The surface this nanobody covers is mostly helical, with a hydrophobic patch bordered by charged and polar side chains. It belongs to small ribosomal subunit protein uS15 of Mycoplasma genitalium.

Target sequence: MKIDKEQIIKAHQLHKNDVGSVQVQISILTDQIKKLTDHLLANKKDFISKRGLYTKVSKRKRLLKYLKERNIETYRDLIKNLNLRG

Starting binder sequence: EVQLVESGGGLVQPGGSLRLSCAASGFTLSSYAMSWVRQAPGKGLEWIGVIISSGVIVYNPSLKSLVTISRDNSKNTLYLQMNSLRAEDTATYYCARINDAPGSEVDLEPDIWGQGTTVTVSS

The predicted pose of the binder on its target:
Amino acid sequence: MKIDKEQIIKAHQLHKNDVGSVQVQISILTDQIKKLTDHLLANKKDFISKRGLYTKVSKRKRLLKYLKERNIETYRDLIKNLNLRG
Amino acid sequence: EVQLVESGGGLVQPGGSLRLSCAASGFTLSSYAMSWVRQAPGKGLEWIGVIISSGVIVYNPSLKSLVTISRDNSKNTLYLQMNSLRAEDTATYYCARINDAPGSEVDLEPDIWGQGTTVTVSS
Repeated sequence: MKIDKEQIIKAHQLHKNDVGSVQVQISILTDQIKKLTDHLLANKKDFISKRGLYTKVSKRKRLLKYLKERNIETYRDLIKNLNLRG
Repeated sequence: EVQLVESGGGLVQPGGSLRLSCAASGFTLSSYAMSWVRQAPGKGLEWIGVIISSGVIVYNPSLKSLVTISRDNSKNTLYLQMNSLRAEDTATYYCARINDAPGSEVDLEPDIWGQGTTVTVSS
């Protein structure tokens, strides 16, 4: 591997409270939430996955609040792109 | 075997445009979050953008107006369109797969990388 882990982390997080990193995290969580939701529709008795879903929804809510406080324009764009207010 | 192969790099004039391709094999590209990253000579990695499995794209704000990410699921291929290229855009460009499995914590570190394709912007 010619790409260093530290360089990867630095590329996604330039400074504390990096809005870009938060946008990516919210987007990945949204992807994971959709995948877990689909899984639970087919496997309603999977309590472990259901707990994981609630945890991810809570984390996404916290990150969305952070983003809204730091950059309202970016927050509005992300909400629209991810269709989260619908 | 799981692989990512970038192509489309080369020498381009300032102000020019270039489309990079990332062909995926051994997995379905649309089932994962995918990223483009670049590294200029002697510099660290710079994140360009991410496309999540649903098709939503999130860009590095500093590059948003210069690049467009797209995906062709029928060809299992990721694209990076770059316009109005400048000398500072000279870099090796990589595509990467992010493990976004639903049971995992969010991890921005890619688990699969391509070999990279080099773009040189020069007169």

All structures and outcomes here are computed rather than measured. Numbering runs sequentially along each chain, not by an antibody scheme. Each step modifies the current lead, initially the starting binder, and its substitutions carry forward only if the variant ranks higher.

## Step 1

Does p.Ile52Pro/p.Ser54Glu/p.Glu105Asp reduce predicted affinity?

Result: Yes, predicted affinity falls. In the current lead, CDR2 residue Ile52 rests against target Ser27 and Asp31, but the variant cannot be placed reliably. Proline may distort the loop, or Glu54 may repel target Asp31; the three substitutions cannot be judged separately.

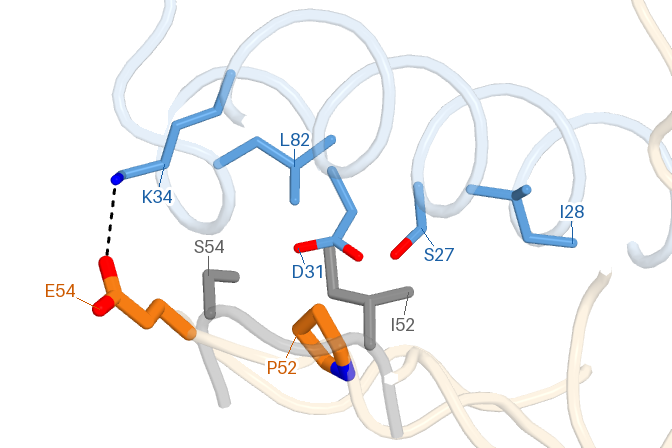
Substitutions p.Ile52Pro/p.Ser54Glu, with old side chains gray, new ones orange and target residues, including Ser27 and Asp31, blue. Throughout, dashed lines are the polar contacts of just the one model drawn; some don't hold up in repeat predictions, and the text doesn't count them.

## Step 2

Is p.Val56Thr a good or bad idea for predicted binding?

Result: Neither; predicted binding holds about steady. In CDR2, Val56 meets target Asn81 and Leu82. The more polar threonine keeps only Asn81, while binder Val58 and Pro61 gain contacts with target Leu78 and Gln23, respectively, perhaps compensating.

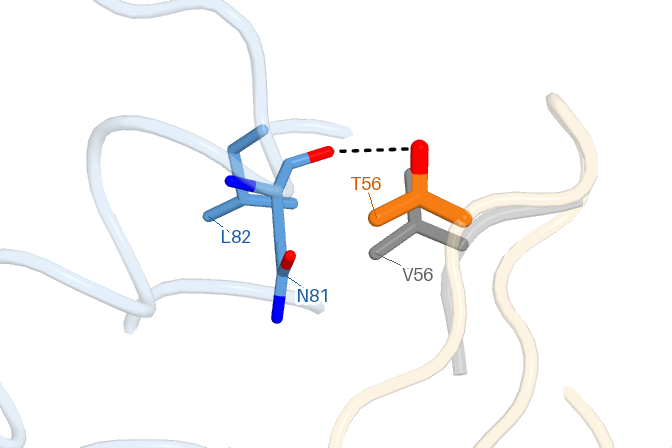
Substitution p.Val56Thr beside target Asn81 and Leu82.

## Step 3

Is the p.Ile52Val variant predicted to bind better than the current lead?

Result: No, they are modelled as on par. The shorter valine keeps target Ser27 but loses Asp31, suggesting that a compact, branched hydrophobe suffices here.

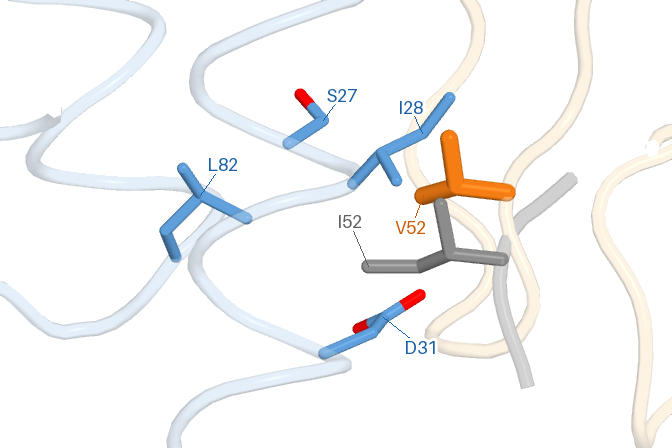
Substitution p.Ile52Val near target Ser27 and Asp31.

## Step 4

What happens to predicted binding with p.Ala101Tyr?

Result: It is expected to stay put. In CDR3, Ala101 makes a backbone hydrogen bond to target Gln32, which tyrosine only grazes. Backbone bonds from binder Pro102 to target Lys56 and binder Ser104 to target Gln32 also disappear. The contacts do not explain why these losses cost so little.

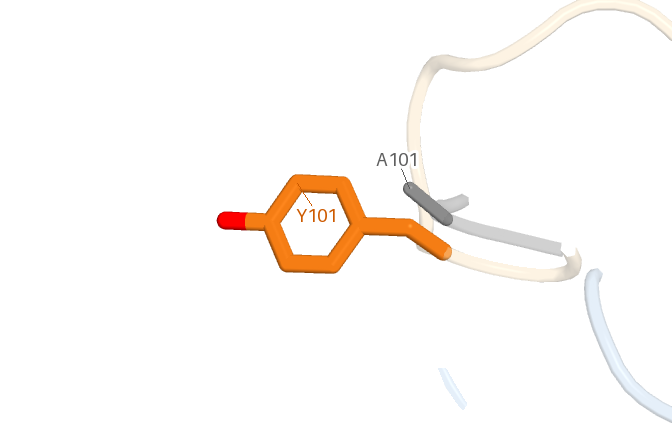
Substitution p.Ala101Tyr, with no target residue close enough to draw.

## Step 5

Is predicted binding better, worse or the same with p.Val56Gly/p.Ser104Val/p.Glu109Asp?

Result: Better, as modelled, and this becomes the current lead. Gly56 largely releases target Asn81 and Leu82, but binder Ile57 gains a backbone hydrogen bond to Asn81, and binder Ile52 reaches target Thr30 and Leu82. In CDR3, Val104 retains the backbone bonds to target Gln32 and Lys56, while Asp109 loses target Lys5. Glycine may let CDR2 settle closer, though no substitution can be credited alone.

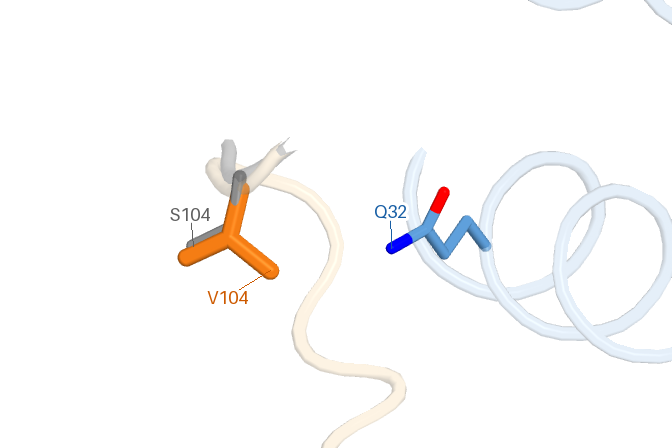
Substitution p.Ser104Val beside target Gln32.

## Step 6

Does p.Val104Thr lower predicted affinity?

Result: No, predicted affinity is about unchanged. Threonine, like serine and valine, preserves the bonds to target Gln32 and Lys56. These involve backbone atoms, which may explain why side-chain polarity matters little here.

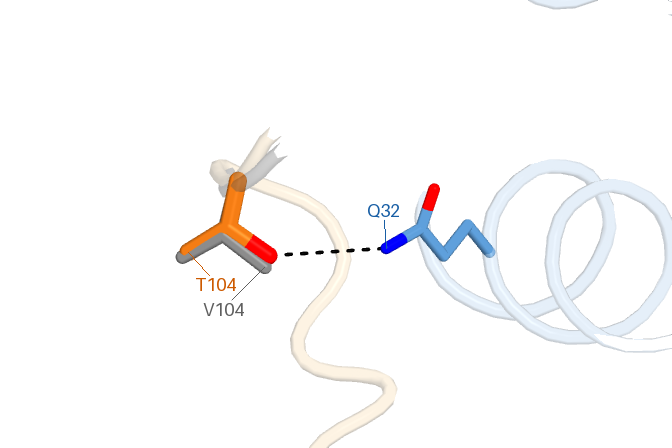
Substitution p.Val104Thr beside target Gln32.

## Step 7

For predicted binding, is p.Ile52Tyr/p.Ala101Leu/p.Val104Asn a good or bad idea?

Result: A bad idea; predicted binding drops sharply. Binder Ile52 sits among target Ser27, Thr30, Asp31 and Leu82, where an aromatic ring may not fit. No dependable binding mode emerges, however, and the CDR3 substitutions, both at positions bonded to target Gln32, could contribute.

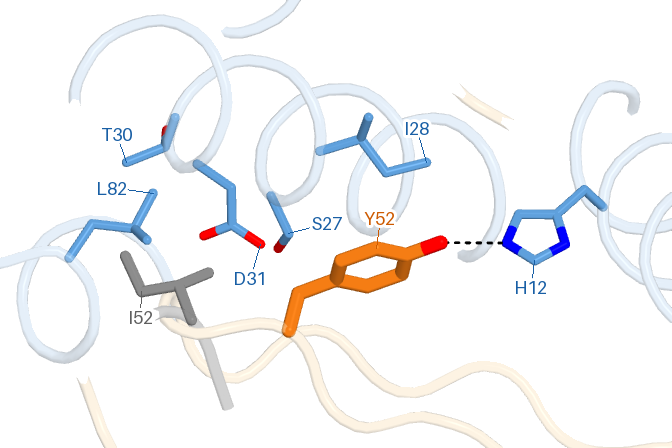
Substitution p.Ile52Tyr among target Ser27, Thr30, Asp31 and Leu82.

## Step 8

Does p.Gly56Leu make a better predicted binder than the current lead?

Result: No, the predictions are comparable. Leucine touches target Leu82, but binder Ile52 loses that residue and target Thr30. The two CDR2 positions seem to trade contacts for no net gain.

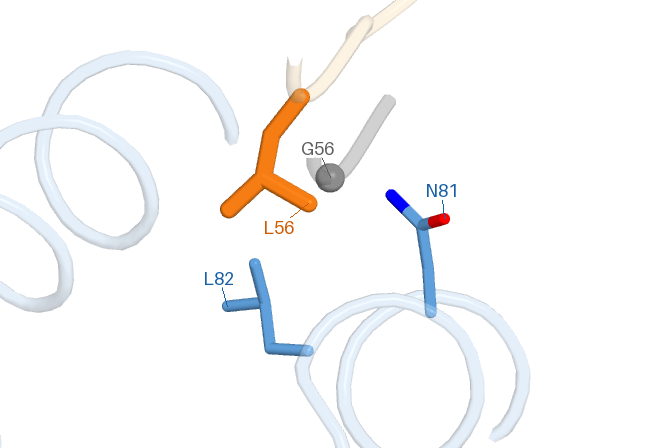
Substitution p.Gly56Leu near target Asn81 and Leu82.

## Step 9

How does predicted binding respond to p.Ser54His?

Result: It is expected to stay level. Binder Ser54 only brushes target Asp31, whereas histidine hydrogen-bonds to it and reaches target Lys34. Binder Ile52 loses target Thr30, possibly offsetting these additions.

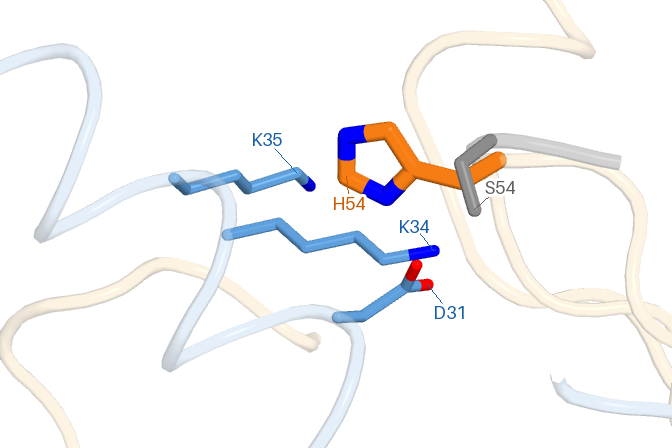
Substitution p.Ser54His near target Asp31, Lys34 and Lys35.

## Step 10

Is the p.Gly56Asn/p.Ile98Trp variant predicted to bind better, worse or the same?

Result: Worse, by prediction. Asn56, like glycine, hardly engages the target. In CDR3, Ile98 contacts target Ile28, and tryptophan adds target Val24, but the binder shifts and its Ile52 loses target Thr30 and Leu82. The large ring may push the binder out of position, although its effect is not isolated.

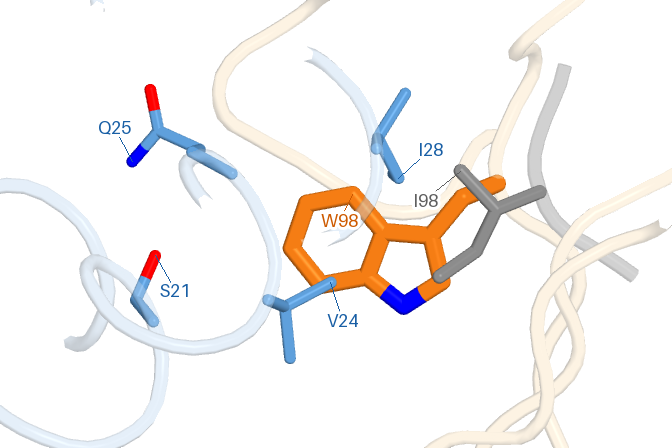
Substitution p.Ile98Trp near target Val24 and Ile28.

## Step 11

Does p.Ile52His/p.Pro102Asp reduce predicted affinity?

Result: Yes, predicted affinity falls greatly, and the complex cannot be modelled with confidence. Histidine puts a polar ring at the closely surrounded position 52. Aspartate replaces a rigid CDR3 proline that lies against target Lys35 and Leu36. Either could be responsible.

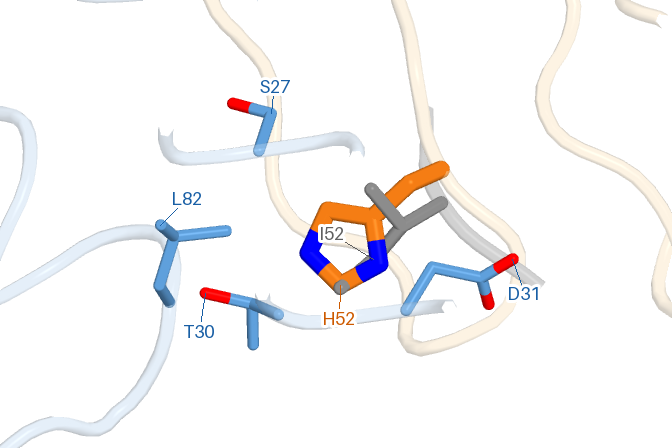
Substitution p.Ile52His among target Ser27, Thr30, Asp31 and Leu82.

## Step 12

Is p.Ile98Leu a good or bad idea for predicted affinity?

Result: A good idea; predicted affinity rises, and Leu98 joins the current lead. Both isomers contact target Ile28, so the contacts alone do not explain the gain. Leucine branches farther from the backbone and may fit this hydrophobic surface better without tryptophan's bulk.

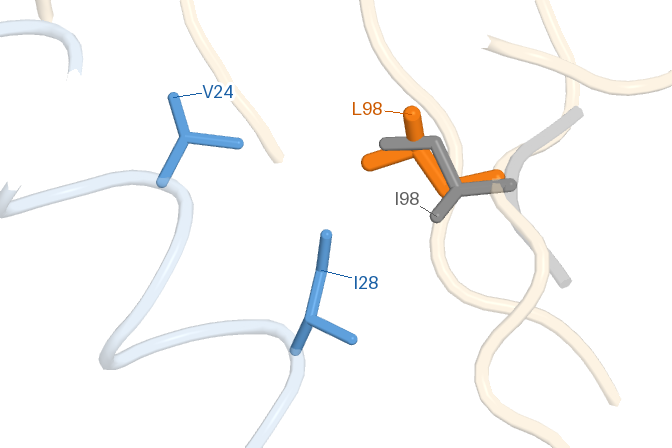
Substitution p.Ile98Leu beside target Val24 and Ile28.

## Step 13

Is the p.Glu105Asp variant a better predicted binder than the current lead?

Result: No, they are computed to be on par. This CDR3 residue skims target Gln32 and Lys59 before, and Gln32 and Lys56 after. Shortening a peripheral side chain while keeping its charge appears to matter little.

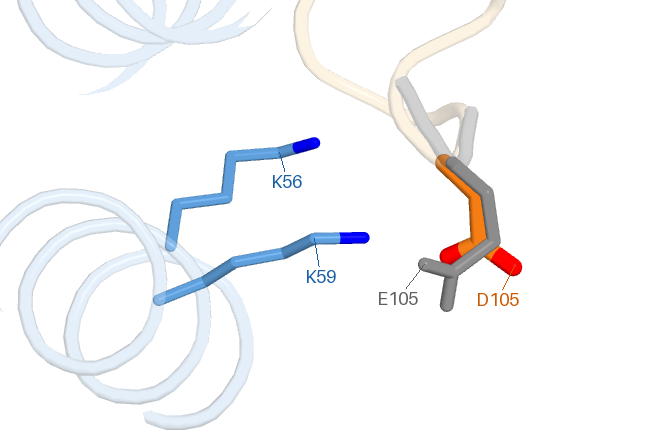
Substitution p.Glu105Asp near target Lys56 and Lys59.

## Step 14

What happens to predicted binding with p.Ile52Asn/p.Ser53His/p.Ala101Gln?

Result: It is expected to fall steeply. Asn52 keeps target Asp31 but loses Ser27, Thr30 and Leu82. His53 retains the backbone bond to target Asp31 and reaches Lys35, but lacks serine's side-chain hydrogen bond. Gln101 still bonds to target Gln32, so the CDR2 losses are the likelier cause.

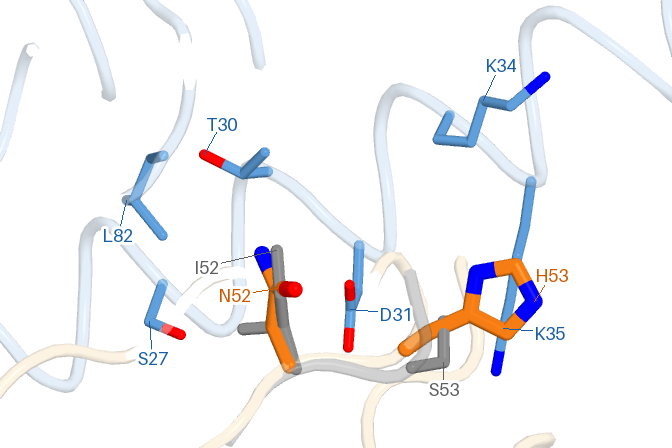
Substitutions p.Ile52Asn/p.Ser53His near target Ser27, Asp31 and Lys35.

## Step 15

Does p.Ala33Tyr leave predicted binding better, worse or the same?

Result: Far worse, as computed. In CDR1, Ala33 lies close enough to target Asp31 for a backbone hydrogen bond. The variant has no credible placement on the target, probably because there is too little room for tyrosine.

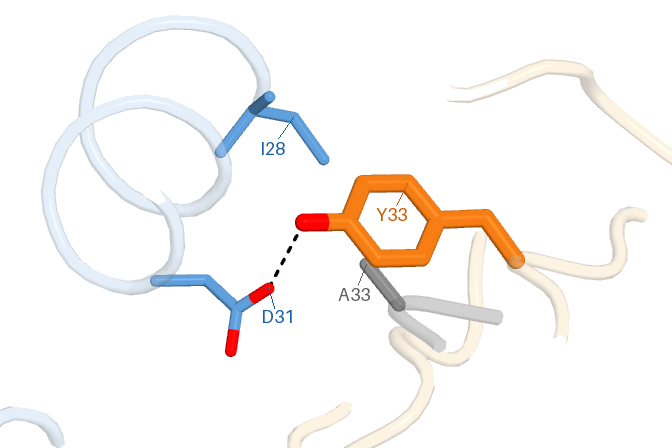
Substitution p.Ala33Tyr beside target Ile28 and Asp31.

## Step 16

Does p.Val50Asn weaken predicted affinity?

Result: No, predicted affinity stays much as it is. This CDR2 position exchanges hydrophobic contact with target Val24 for a hydrogen bond to target Ser27, apparently an even trade.

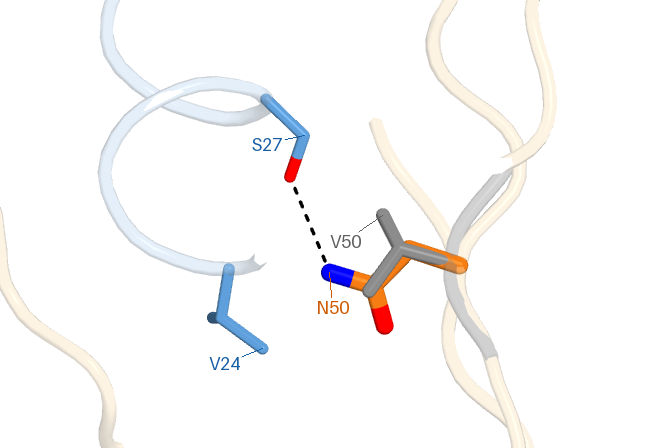
Substitution p.Val50Asn near target Val24 and Ser27.

## Step 17

Is p.Ser54Tyr/p.Leu108Ile a good or bad idea for predicted binding?

Result: A good idea; predicted affinity rises, and both substitutions enter the current lead. Where serine scarcely reaches target Asp31, Tyr54 lies along Asp31, Lys34 and Lys35 and hydrogen-bonds to Asp38. Its ring suits the lysines' hydrocarbon stems, and its hydroxyl suits a carboxylate. In CDR3, Ile108 keeps target Val24 and Gln25 and adds His12. Either substitution, or both, may supply the gain.

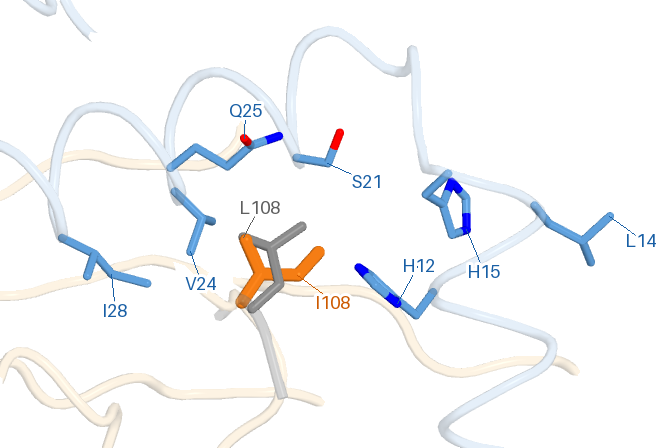
Substitution p.Leu108Ile near target His12, Val24 and Gln25.

## Step 18

Is the p.Gly56Met/p.Val104Met/p.Asp109Tyr variant predicted to outperform the current lead?

Result: No, it is predicted to be a much poorer binder. Met56 engages target Asn81 and Leu82, and Tyr109 engages target Lys5 and Ile9, but Met104 loses the backbone bonds to target Gln32 and Lys56. The binder moves, and its Ile52 and Tyr54 lose target Leu82 and Lys35, respectively. The combined bulk may be what displaces it.

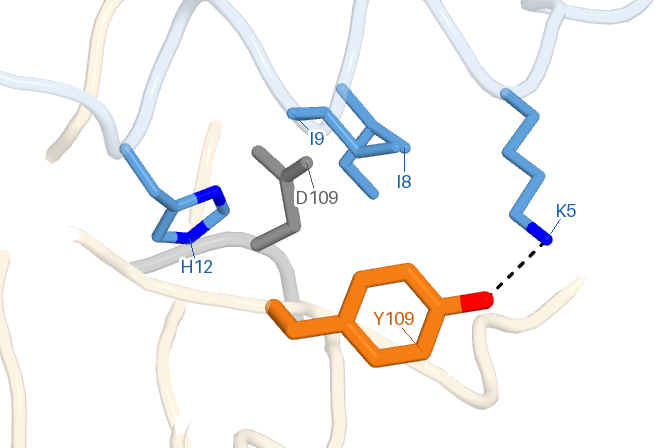
Substitution p.Asp109Tyr near target Lys5, Ile8 and Ile9.

## Step 19

How does predicted binding respond to p.Ile57Ser/p.Leu98Glu/p.Asp109His?

Result: It is expected to drop a long way. The binder shifts, Ser57 loses the backbone bond to target Asn81, and His109 meets target Ile9. Glu98 hydrogen-bonds to target His12 but holds a charge against hydrophobic target Ile28. That mismatch is a plausible cause, though it is not tested alone.

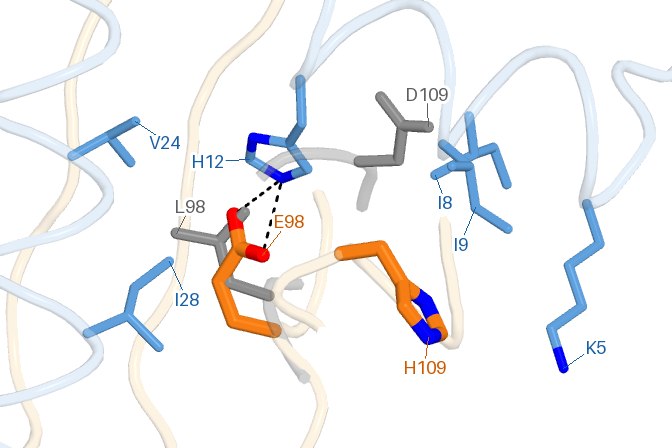
Substitutions p.Leu98Glu/p.Asp109His near target Ile9, His12 and Ile28.

## What the predictions favor

The best design overall comes from step 17 and has far better predicted binding than the start, with moderate confidence in its modelled interface. It carries p.Ser54Tyr/p.Val56Gly/p.Ile98Leu/p.Ser104Val/p.Leu108Ile/p.Glu109Asp.

Final binder sequence: EVQLVESGGGLVQPGGSLRLSCAASGFTLSSYAMSWVRQAPGKGLEWIGVIISYGGIVYNPSLKSLVTISRDNSKNTLYLQMNSLRAEDTATYYCARLNDAPGVEVDIDPDIWGQGTTVTVSS

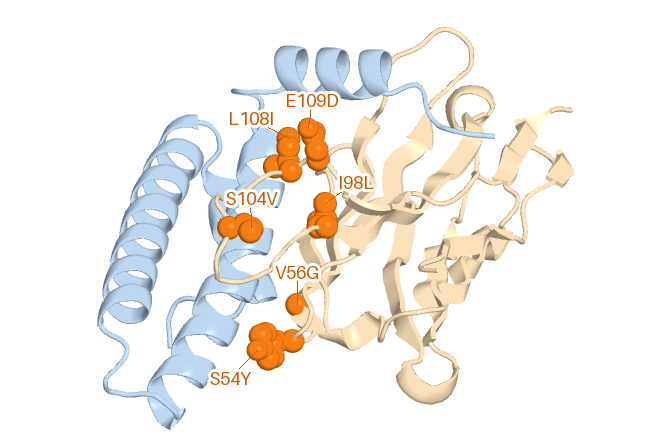
The final complex, with the target pale blue, the binder pale orange and side chains that differ from the start as orange spheres.

The predictions favor hydrophobic cover around target Val24 and Ile28, supplied by binder Trp47, Val50, Leu98, Val106 and Ile108. Leu98 is the only gain traced to a single substitution. Framework residues Leu45, Tyr94 and Trp113 extend this cover to target Ile3, Ile8 and Ala11.

Around target Asp31, the favored binder has a small residue at 33, a branched hydrophobe at 52, a hydrogen-bonding serine at 53 and a tyrosine at 54. Binder Asp100 forms a salt bridge with target Lys35, while backbone bonds join binder Ile57 to target Asn81, and CDR3 to target Gln32 and Lys56.

Binder positions 50, 56, 101, 104 and 105 tolerate the single substitutions tried. The predictions argue against a large ring at 33 and, less certainly because the substitutions come in groups, against proline, aromatic or polar residues at 52 and great bulk or negative charge at 98. Extra contacts are not favored when they come with a shift of the whole binder.